# An antibody Fv against a YhgA-like transposase

A glutamate, carried on a loop just past the end of a helix, lay at the centre of the modelled site on this YhgA-like transposase from Gammaproteobacteria. A series of antibody Fv mutants was ranked against that surface. All structures and effects came from computation, and none from experiment.

Target sequence: MPDKDIIGKETIRRLAADIALYLLELPIDPDSPVILPTEHQRVEDRRADLVVQLREKGGEPFILHVEIQNNNDSTMAFRMLRYRTDILLAHPGLPLRQYLIYIGAEPLTVTSRIIW

Starting Fv: VH: QVQLVESGGGVVRPGRSLRLSCAASGFTFSSRSMNWVRQAPGKGLEWVAYIRFDGSIKYYRDSVKGRFTISRDDSKNTLYLQMNSLRTEDTAVYYCARKVYYLDSSLTYLSRLDVWGLGTTVTVSS VL: DIVMTQSPLSLSVTPGEPASISCRSSQSLASLEGFIFLDWYLQKPGHSPQLLIYLVSKRFSGVPDRFSGSGSGTEYTLKISRVEAEDVGVYYCMQSLEWTLTFGQGTKLEIK

Predicted complex (target, then binder):
Amino acid sequence: MPDKDIIGKETIRRLAADIALYLLELPIDPDSPVILPTEHQRVEDRRADLVVQLREKGGEPFILHVEIQNNNDSTMAFRMLRYRTDILLAHPGLPLRQYLIYIGAEPLTVTSRIIW
Amino acid sequence: QVQLVESGGGVVRPGRSLRLSCAASGFTFSSRSMNWVRQAPGKGLEWVAYIRFDGSIKYYRDSVKGRFTISRDDSKNTLYLQMNSLRTEDTAVYYCARKVYYLDSSLTYLSRLDVWGLGTTVTVSS
Amino acid sequence: DIVMTQSPLSLSVTPGEPASISCRSSQSLASLEGFIFLDWYLQKPGHSPQLLIYLVSKRFSGVPDRFSGSGSGTEYTLKISRVEAEDVGVYYCMQSLEWTLTFGQGTKLEIK
């Protein structure tokens, strides 16, 4: 059976854990990622949109929302607010941490953005 | 031009305190995690402390934990190291170093210390 | 903490000859996605450290191609194909898998 998805579930778990640990520098438990069945995951060349449940070591679960983009989309802040509302409605009672990361054209810098 | 400039070093007696500063320019300081690394005379490099880009997480080498405090003031683009209860073994050149991340088109991420300051010398002697 | 061990600690090389520096880690430096967080730094006499190689084998901007890195697991190597006078200094490997960064002891490179 050919894989019809761009990325399998185990790949999404590993990617989410690595992004949280090494790009966002959050001390999450690397075995904690949970794929949320109601959330669409997108990982493509130069773009990603991930919504996964994680837990810091010794802490409580939270939802990580990471948007990785390669261009300056002037509507992104507004779209991130819309995503926030949708995620909180779908998963009440879990804290939500959102990050918007812009990919630079050069390998020397990453522009990251902390929202909310 | 990206630049880091340390200051605040000096000669002090054991048990005293110093505060080191690292002034950053040429980049968005608030988006970068920062480190202090030291080098005793004639010795190798030794990591001292780390602070996350938002200041929420700090780590210290065991030998300085409880005595040193790393902090940042993003409004002044400045990293600090408060060094209390100084010991002779803290004698070193102290460098600040910027941690940089890169995320390429294949979602390969990179993390490294790409920019170092010139260093400031701390001497702790009787 | 991850312990980084370099060998040799001192190396004397005739100009134009190759040099090789080994670095061993006490555990794997690979992330869950398989990225290996092993860097090499050069500290020239009287200067602050400068980045040479990151992610085992990637040369930093402006680093000559006579420098190359390789390795996997817990064993890593920095090679200089033809040593030049400007290459003198102390070479350090460093792991950045953990936020508590650790360096090797350093390898002093001198010209005969």

In the starting model, the glutamate, target Glu25, formed a salt bridge with heavy Lys99 and hydrogen bonds with heavy Ser33, Tyr50 and Tyr101. The light chain met the preceding helix at target Arg14, Asp18 and Tyr22, while CDR-H3 reached a nonpolar patch at target Ile68 and Ile103.

Each mutant was built on and compared with the template, the best design up to that point. Residues are numbered sequentially along each chain, without an antibody numbering scheme.

## The nonpolar patch

Consider first heavy L103R+Y109Q, which was predicted to hurt binding. Heavy Leu103 had rested against target Ile68 and Ile103, and heavy Tyr109 against target Asp18. The mutant could not be placed reliably, so its contacts were unknown. A charge among isoleucines would be costly to desolvate, although the loss of the tyrosine ring may also have contributed.

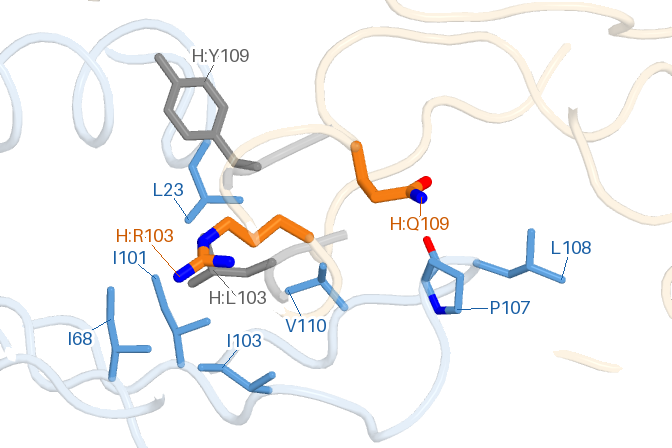
Heavy L103R+Y109Q overlaid on the template pose, with old side chains in gray, new ones in orange and target residues, including Leu23, Ile68 and Ile103, in blue. Here and below, any dashes link polar atoms that lie close in one sampled model; some don't hold up in repeat predictions, and the text doesn't count them.

Applied to the template, heavy L103Y + light F35S strongly disfavored predicted binding. Light Phe35 had only grazed target Asp18, whereas heavy Leu103 occupied the nonpolar patch. No dependable complex emerged. Tyrosine may have been too bulky or polar for the patch, but its effect was not separated from that of the serine.

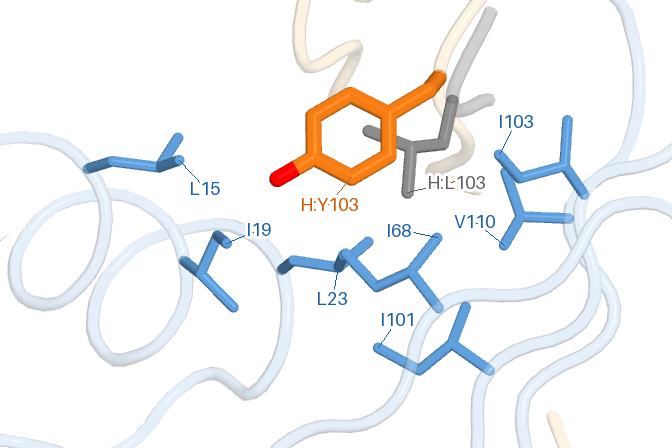
Heavy L103Y overlaid on the template pose, near target Leu23, Ile68 and Ile103.

## The glutamate loop

For heavy S33R+R52H, the computed consequence for complex formation was a large loss. Heavy Ser33 had hydrogen-bonded to target Glu25, and heavy Arg52 to target Tyr99 and the backbone of target Leu24 and Glu25. The mutant's position was uncertain. Histidine probably lacked the reach of arginine, while an arginine in place of the small serine may have crowded the glutamate despite its complementary charge.

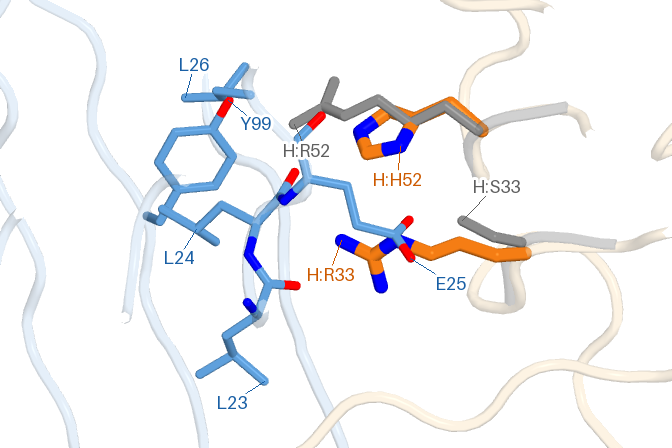
Heavy S33R+R52H overlaid on the template pose, with target Leu24, Glu25, Leu26 and Tyr99.

With the template as the baseline, heavy R52A + light W99H sharply lowered predicted affinity. Heavy Arg52 and light Trp99 had both lain against target Glu25 and Leu26, with the tryptophan also covering target Pro27. Smaller replacements presumably left this loop poorly enclosed, though the model gave no trustworthy arrangement to inspect.

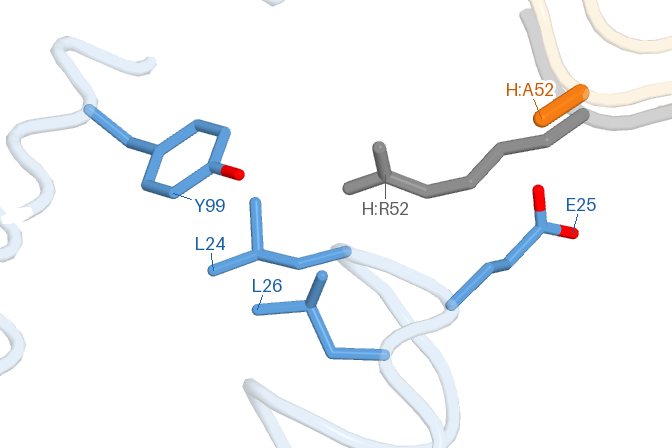
Heavy R52A overlaid on the template pose, with target Leu24, Glu25, Leu26 and Tyr99.

Relative to the template, heavy S33E+Y102F was expected to bind far worse. Heavy Ser33 had been a partner of target Glu25, and heavy Tyr102 had leaned on target Glu106. The new contacts could not be established. Repulsion between the introduced carboxylate and target Glu25 seemed a likelier cause than the missing tyrosine hydroxyl.

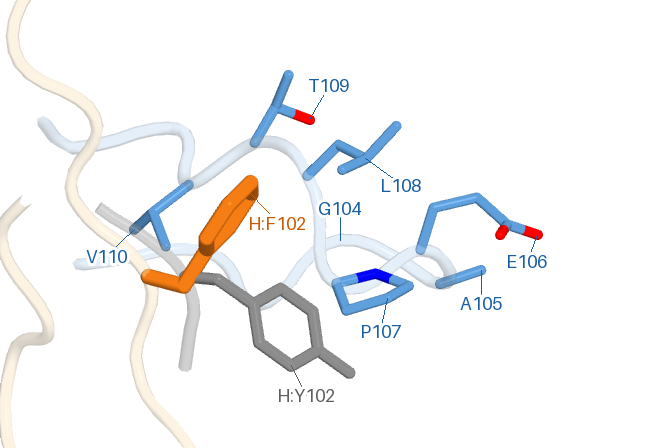
Heavy Y102F overlaid on the template pose, beside the target segment from Gly104 to Val110.

## CDR-H3 and its neighbours

Next came heavy S106N, which left predicted binding about the same. Serine and asparagine alike only brushed target Asp45, as might be expected of small polar residues at the rim of an interface. The mutation was not carried forward.

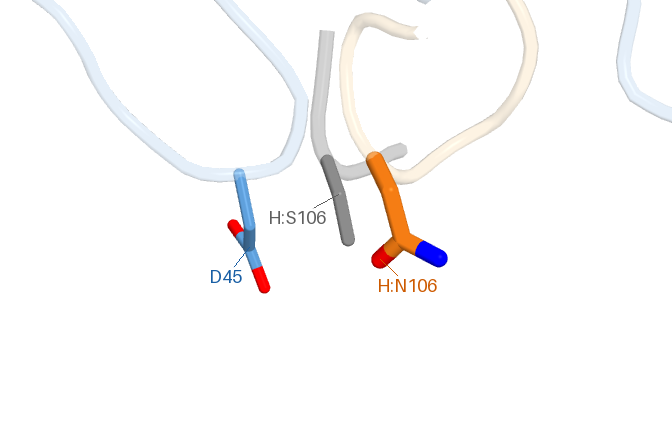
Heavy S106N beside target Asp45.

Introduced into the template, heavy S31N+D104Y strongly disfavored modelled binding. Neither heavy Ser31 nor heavy Asp104 had touched the target consistently, and the mutant had no reliable placement. The contacts did not explain this result.

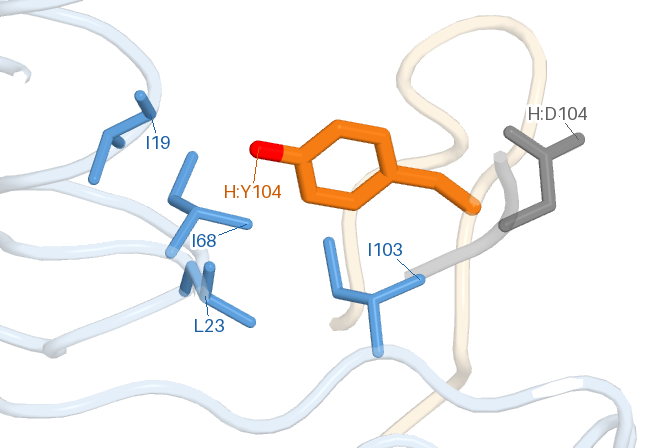
Heavy D104Y with target Ile19, Leu23, Ile68 and Ile103.

The predicted consequence of heavy R52V+L103I was a large loss in binding. Valine could not supply the side-chain hydrogen bonds that heavy Arg52 had made to the glutamate loop and target Tyr99. Isoleucine kept heavy position 103 nonpolar but changed the shape offered to target Ile68 and Ile103. The geometry remained unresolved, and either mutation could have contributed.

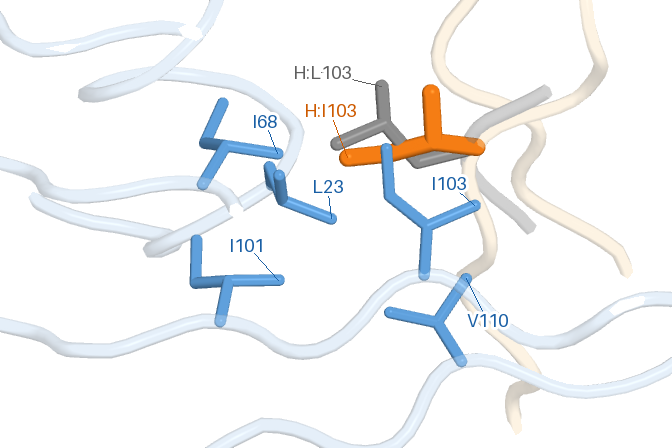
Heavy L103I overlaid on the template pose, near target Ile68, Ile101 and Ile103.

Against the template baseline, heavy S105G+S106G lowered computed affinity. Heavy Ser105 had lain against target Arg46 and shared a backbone hydrogen bond with it, while heavy Ser106 skimmed target Asp45. No clear binding mode was obtained. Glycine can make the same backbone bond, so added loop flexibility was a plausible cause. The starting Fv remained the template.

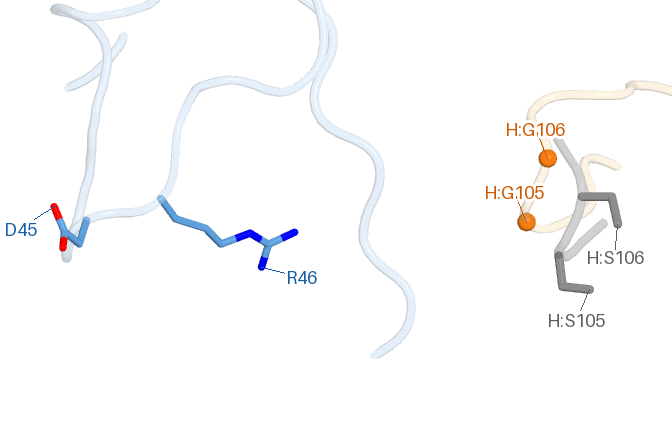
Heavy S105G+S106G beside target Asp45 and Arg46.

Compared with the template, heavy Y101V was predicted to bind far better, and it became the new template. The tyrosine had touched target Leu23, Glu25 and Val110 and hydrogen-bonded to the glutamate; valine retained only the contact with target Leu23. Nearby, heavy Leu103 exchanged target Ile103 for target Leu23 and gained a backbone hydrogen bond with target Gly104. The backbone of light Leu97 bonded to target Tyr22, while packing was lost between heavy Tyr50 and target Glu25 and between heavy Tyr102 and target Glu106.

Here the gain belonged to a single mutation. The compact valine probably allowed the surrounding loops to settle more favorably, outweighing the hydrogen bond it gave up.

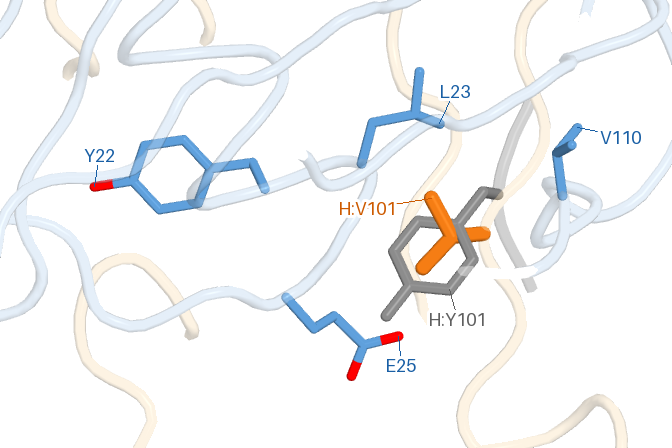
Heavy Y101V with target Tyr22, Leu23, Glu25 and Val110.

## The face of the helix

The next pair, heavy Y109F + light F37W, was predicted to hurt binding. In the template, heavy Tyr109 spanned target Asp18, Ile19, Tyr22 and Leu23 and hydrogen-bonded to the backbone of target Ile19. Phenylalanine lost that bond and the contact with target Tyr22. Light Trp37 still met target Tyr22, as light Phe37 had, but light Leu97 no longer packed there. Disturbed packing around this tyrosine, from either mutation, may have been the cost.

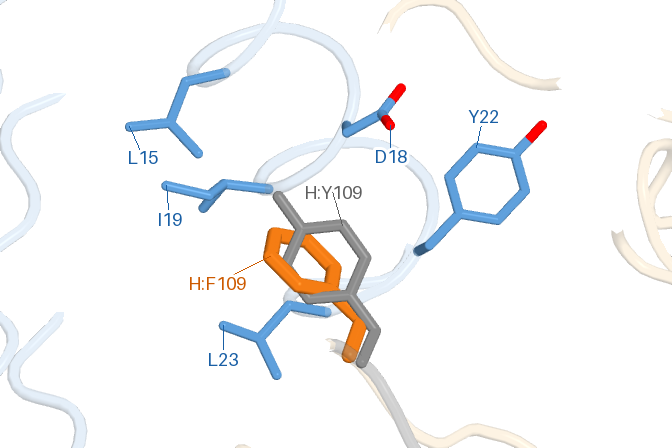
Heavy Y109F with target Asp18, Ile19, Tyr22 and Leu23.

Applied to the template, heavy S33N+Y109E greatly disfavored computed binding. It replaced both a serine bonded to target Glu25 and the ring covering the helix, and no credible complex resulted. A carboxylate would be poorly suited to the neighbourhood of target Asp18, Ile19 and Leu23, and asparagine may have fitted badly beside the glutamate.

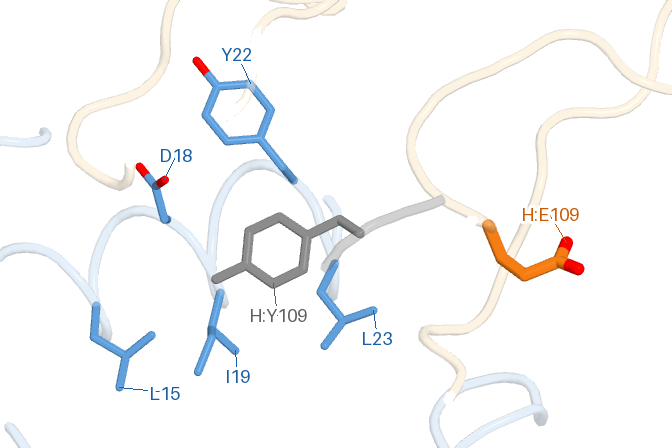
Heavy Y109E overlaid on the template pose, with target Asp18, Ile19, Tyr22 and Leu23.

For heavy Y109P + light F35I, the modelled consequence was a gain in binding, and both mutations entered the template. Proline kept contact with target Tyr22 and Leu23 without the tyrosine's wider reach or its hydrogen bond, which was therefore dispensable. Light Ile35, like the phenylalanine before it, scarcely met target Asp18. Elsewhere, heavy Leu103 gained target Ile101 and Ile103, and heavy Leu107 gained target Ile68. Proline may have shaped CDR-H3 for the nonpolar patch, although neither mutation was tested alone.

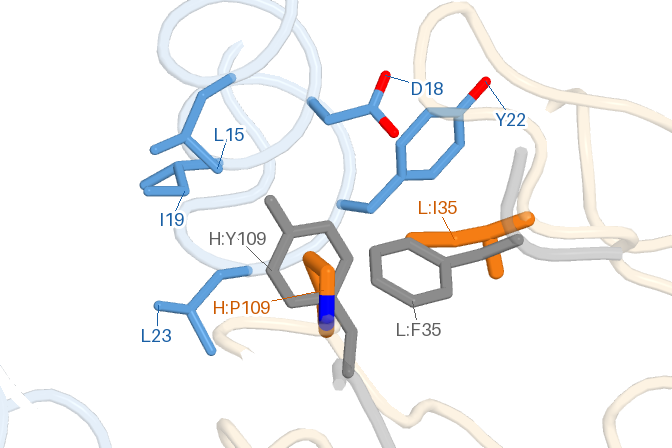
Heavy Y109P + light F35I with target Leu15, Asp18, Ile19, Tyr22 and Leu23.

## The charged contacts and the adjoining strand

Relative to this template, heavy R52S + light W99N was expected to bind far worse. Heavy Arg52 had bonded to the glutamate loop and target Tyr99, and light Trp99 had covered target Leu21, Glu25, Leu26 and Pro27. Neither replacement maintained contact, presumably because both were too short. Renewed packing of heavy Tyr50 against target Glu25 did not compensate.

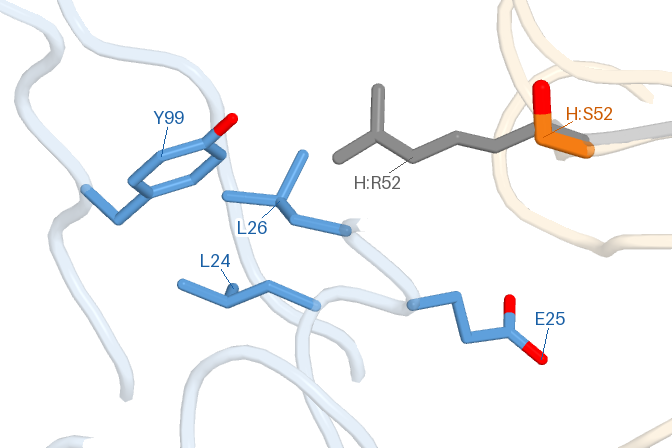
Heavy R52S with target Leu24, Glu25, Leu26 and Tyr99.

With the template as the reference, light S31G+E33D lowered predicted affinity. Light Ser31 had hydrogen-bonded to target Asp18 and rested on target Tyr22; glycine merely grazed the latter. Light Asp33 preserved the salt bridge to target Arg14 but lost the hydrogen bonds and packing that light Glu33 had made with target Leu15 and Asp18, and its charge sat near that aspartate. Heavy-chain contacts also shifted, with heavy Arg32 losing a salt bridge to target Glu106. A looser hold on the helix was a reasonable explanation.

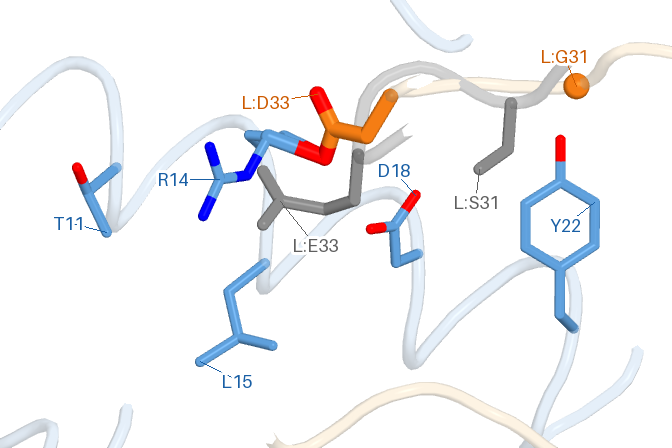
Light S31G+E33D with target Arg14, Leu15, Asp18 and Tyr22.

Then came heavy Y50K+L107R, which hurt modelled binding. Heavy Lys50 replaced the tyrosine's hydrogen bond to target Glu25 with a salt bridge. Heavy Arg107 kept the leucine's contact with target Ile68 but lost target Leu15. Heavy Leu103 also left target Ile103, and heavy Arg32 parted from target Glu106. The new ion pair, and some added packing elsewhere, may not have repaid the cost of bringing more charge into the interface.

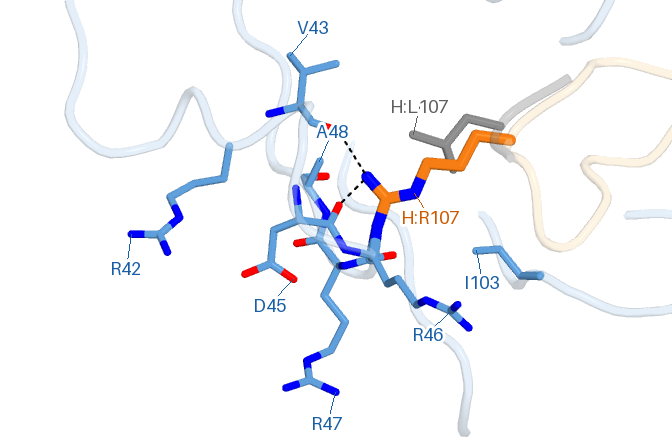
Heavy L107R with target Val43, Arg46, Arg47, Ala48 and Ile103.

Applied to the template, heavy Y102F + light S96H favored predicted binding, and both mutations were kept. The heavy-chain ring moved its contact from target Gly104 to target Thr109. Light Ser96 had brushed target Tyr22, whereas histidine made no persistent contact. Heavy Ser31 gained hydrogen bonds with target Thr111 and Arg113, heavy Arg32 traded its salt bridge to target Glu106 for a bond to the backbone of target Val110, and heavy Leu103 lost target Ile101.

Closer engagement of the strand probably accounted for the gain, though it could not be assigned to either mutation. The result also supported the reading that heavy S33E had been the liability in the earlier pairing with heavy Y102F.

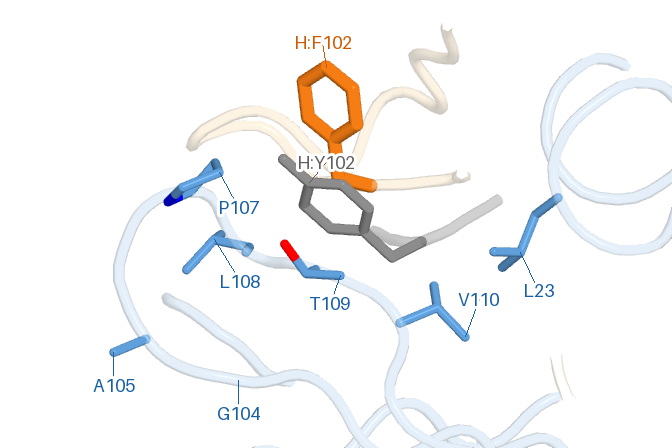
Heavy Y102F with target Gly104, Leu108, Thr109 and Val110.

## The interface as a whole

The best design of the series carried heavy Y101V+Y102F+Y109P and light F35I+S96H. It was predicted to bind far better than the starting Fv, and its interface was modelled with confidence.

Final Fv: VH: QVQLVESGGGVVRPGRSLRLSCAASGFTFSSRSMNWVRQAPGKGLEWVAYIRFDGSIKYYRDSVKGRFTISRDDSKNTLYLQMNSLRTEDTAVYYCARKVVFLDSSLTPLSRLDVWGLGTTVTVSS VL: DIVMTQSPLSLSVTPGEPASISCRSSQSLASLEGIIFLDWYLQKPGHSPQLLIYLVSKRFSGVPDRFSGSGSGTEYTLKISRVEAEDVGVYYCMQHLEWTLTFGQGTKLEIK

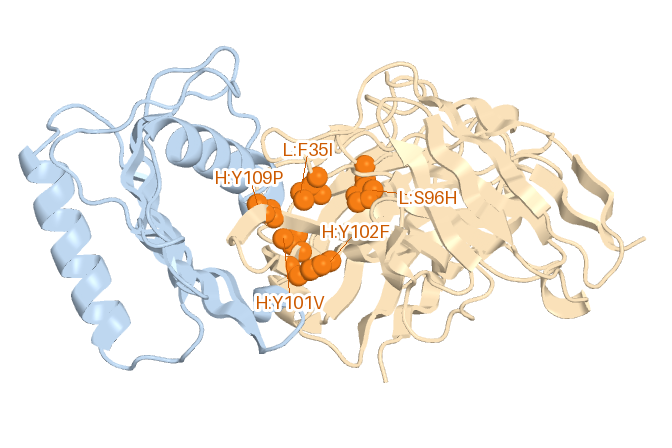
The final complex, with the target in pale blue, the Fv in pale orange and side chains that differ from the start as orange spheres.

The predictions favored a polar enclosure for target Glu25, built from a small hydroxyl residue at heavy position 33, together with heavy Tyr50 and Lys99. The long hydrogen-bond donor heavy Arg52 and the broad ring of light Trp99 held the surrounding loop. On the helix, the favored arrangement placed light Ser31 and Glu33 beside target Asp18 and Arg14, and light Phe37 and Leu97 against target Tyr22.

In CDR-H3, the preference was for closely fitting nonpolar residues, most clearly a compact valine at heavy position 101. Heavy Leu103 served the isoleucine patch, while heavy Phe102 and Pro109 were each favored alongside a light-chain mutation. In the final model, the backbones of heavy Val101 and Leu103 paired with target Val110 and Leu108.

The predictions disfavored mutants that shortened heavy Arg52 or light Trp99, enlarged heavy Ser33, replaced heavy Leu103, put consecutive glycines in CDR-H3 or brought charge to the nonpolar surfaces. Those mutations all came in pairs, so the cautions were strongest where they recurred, at heavy positions 33, 52 and 103.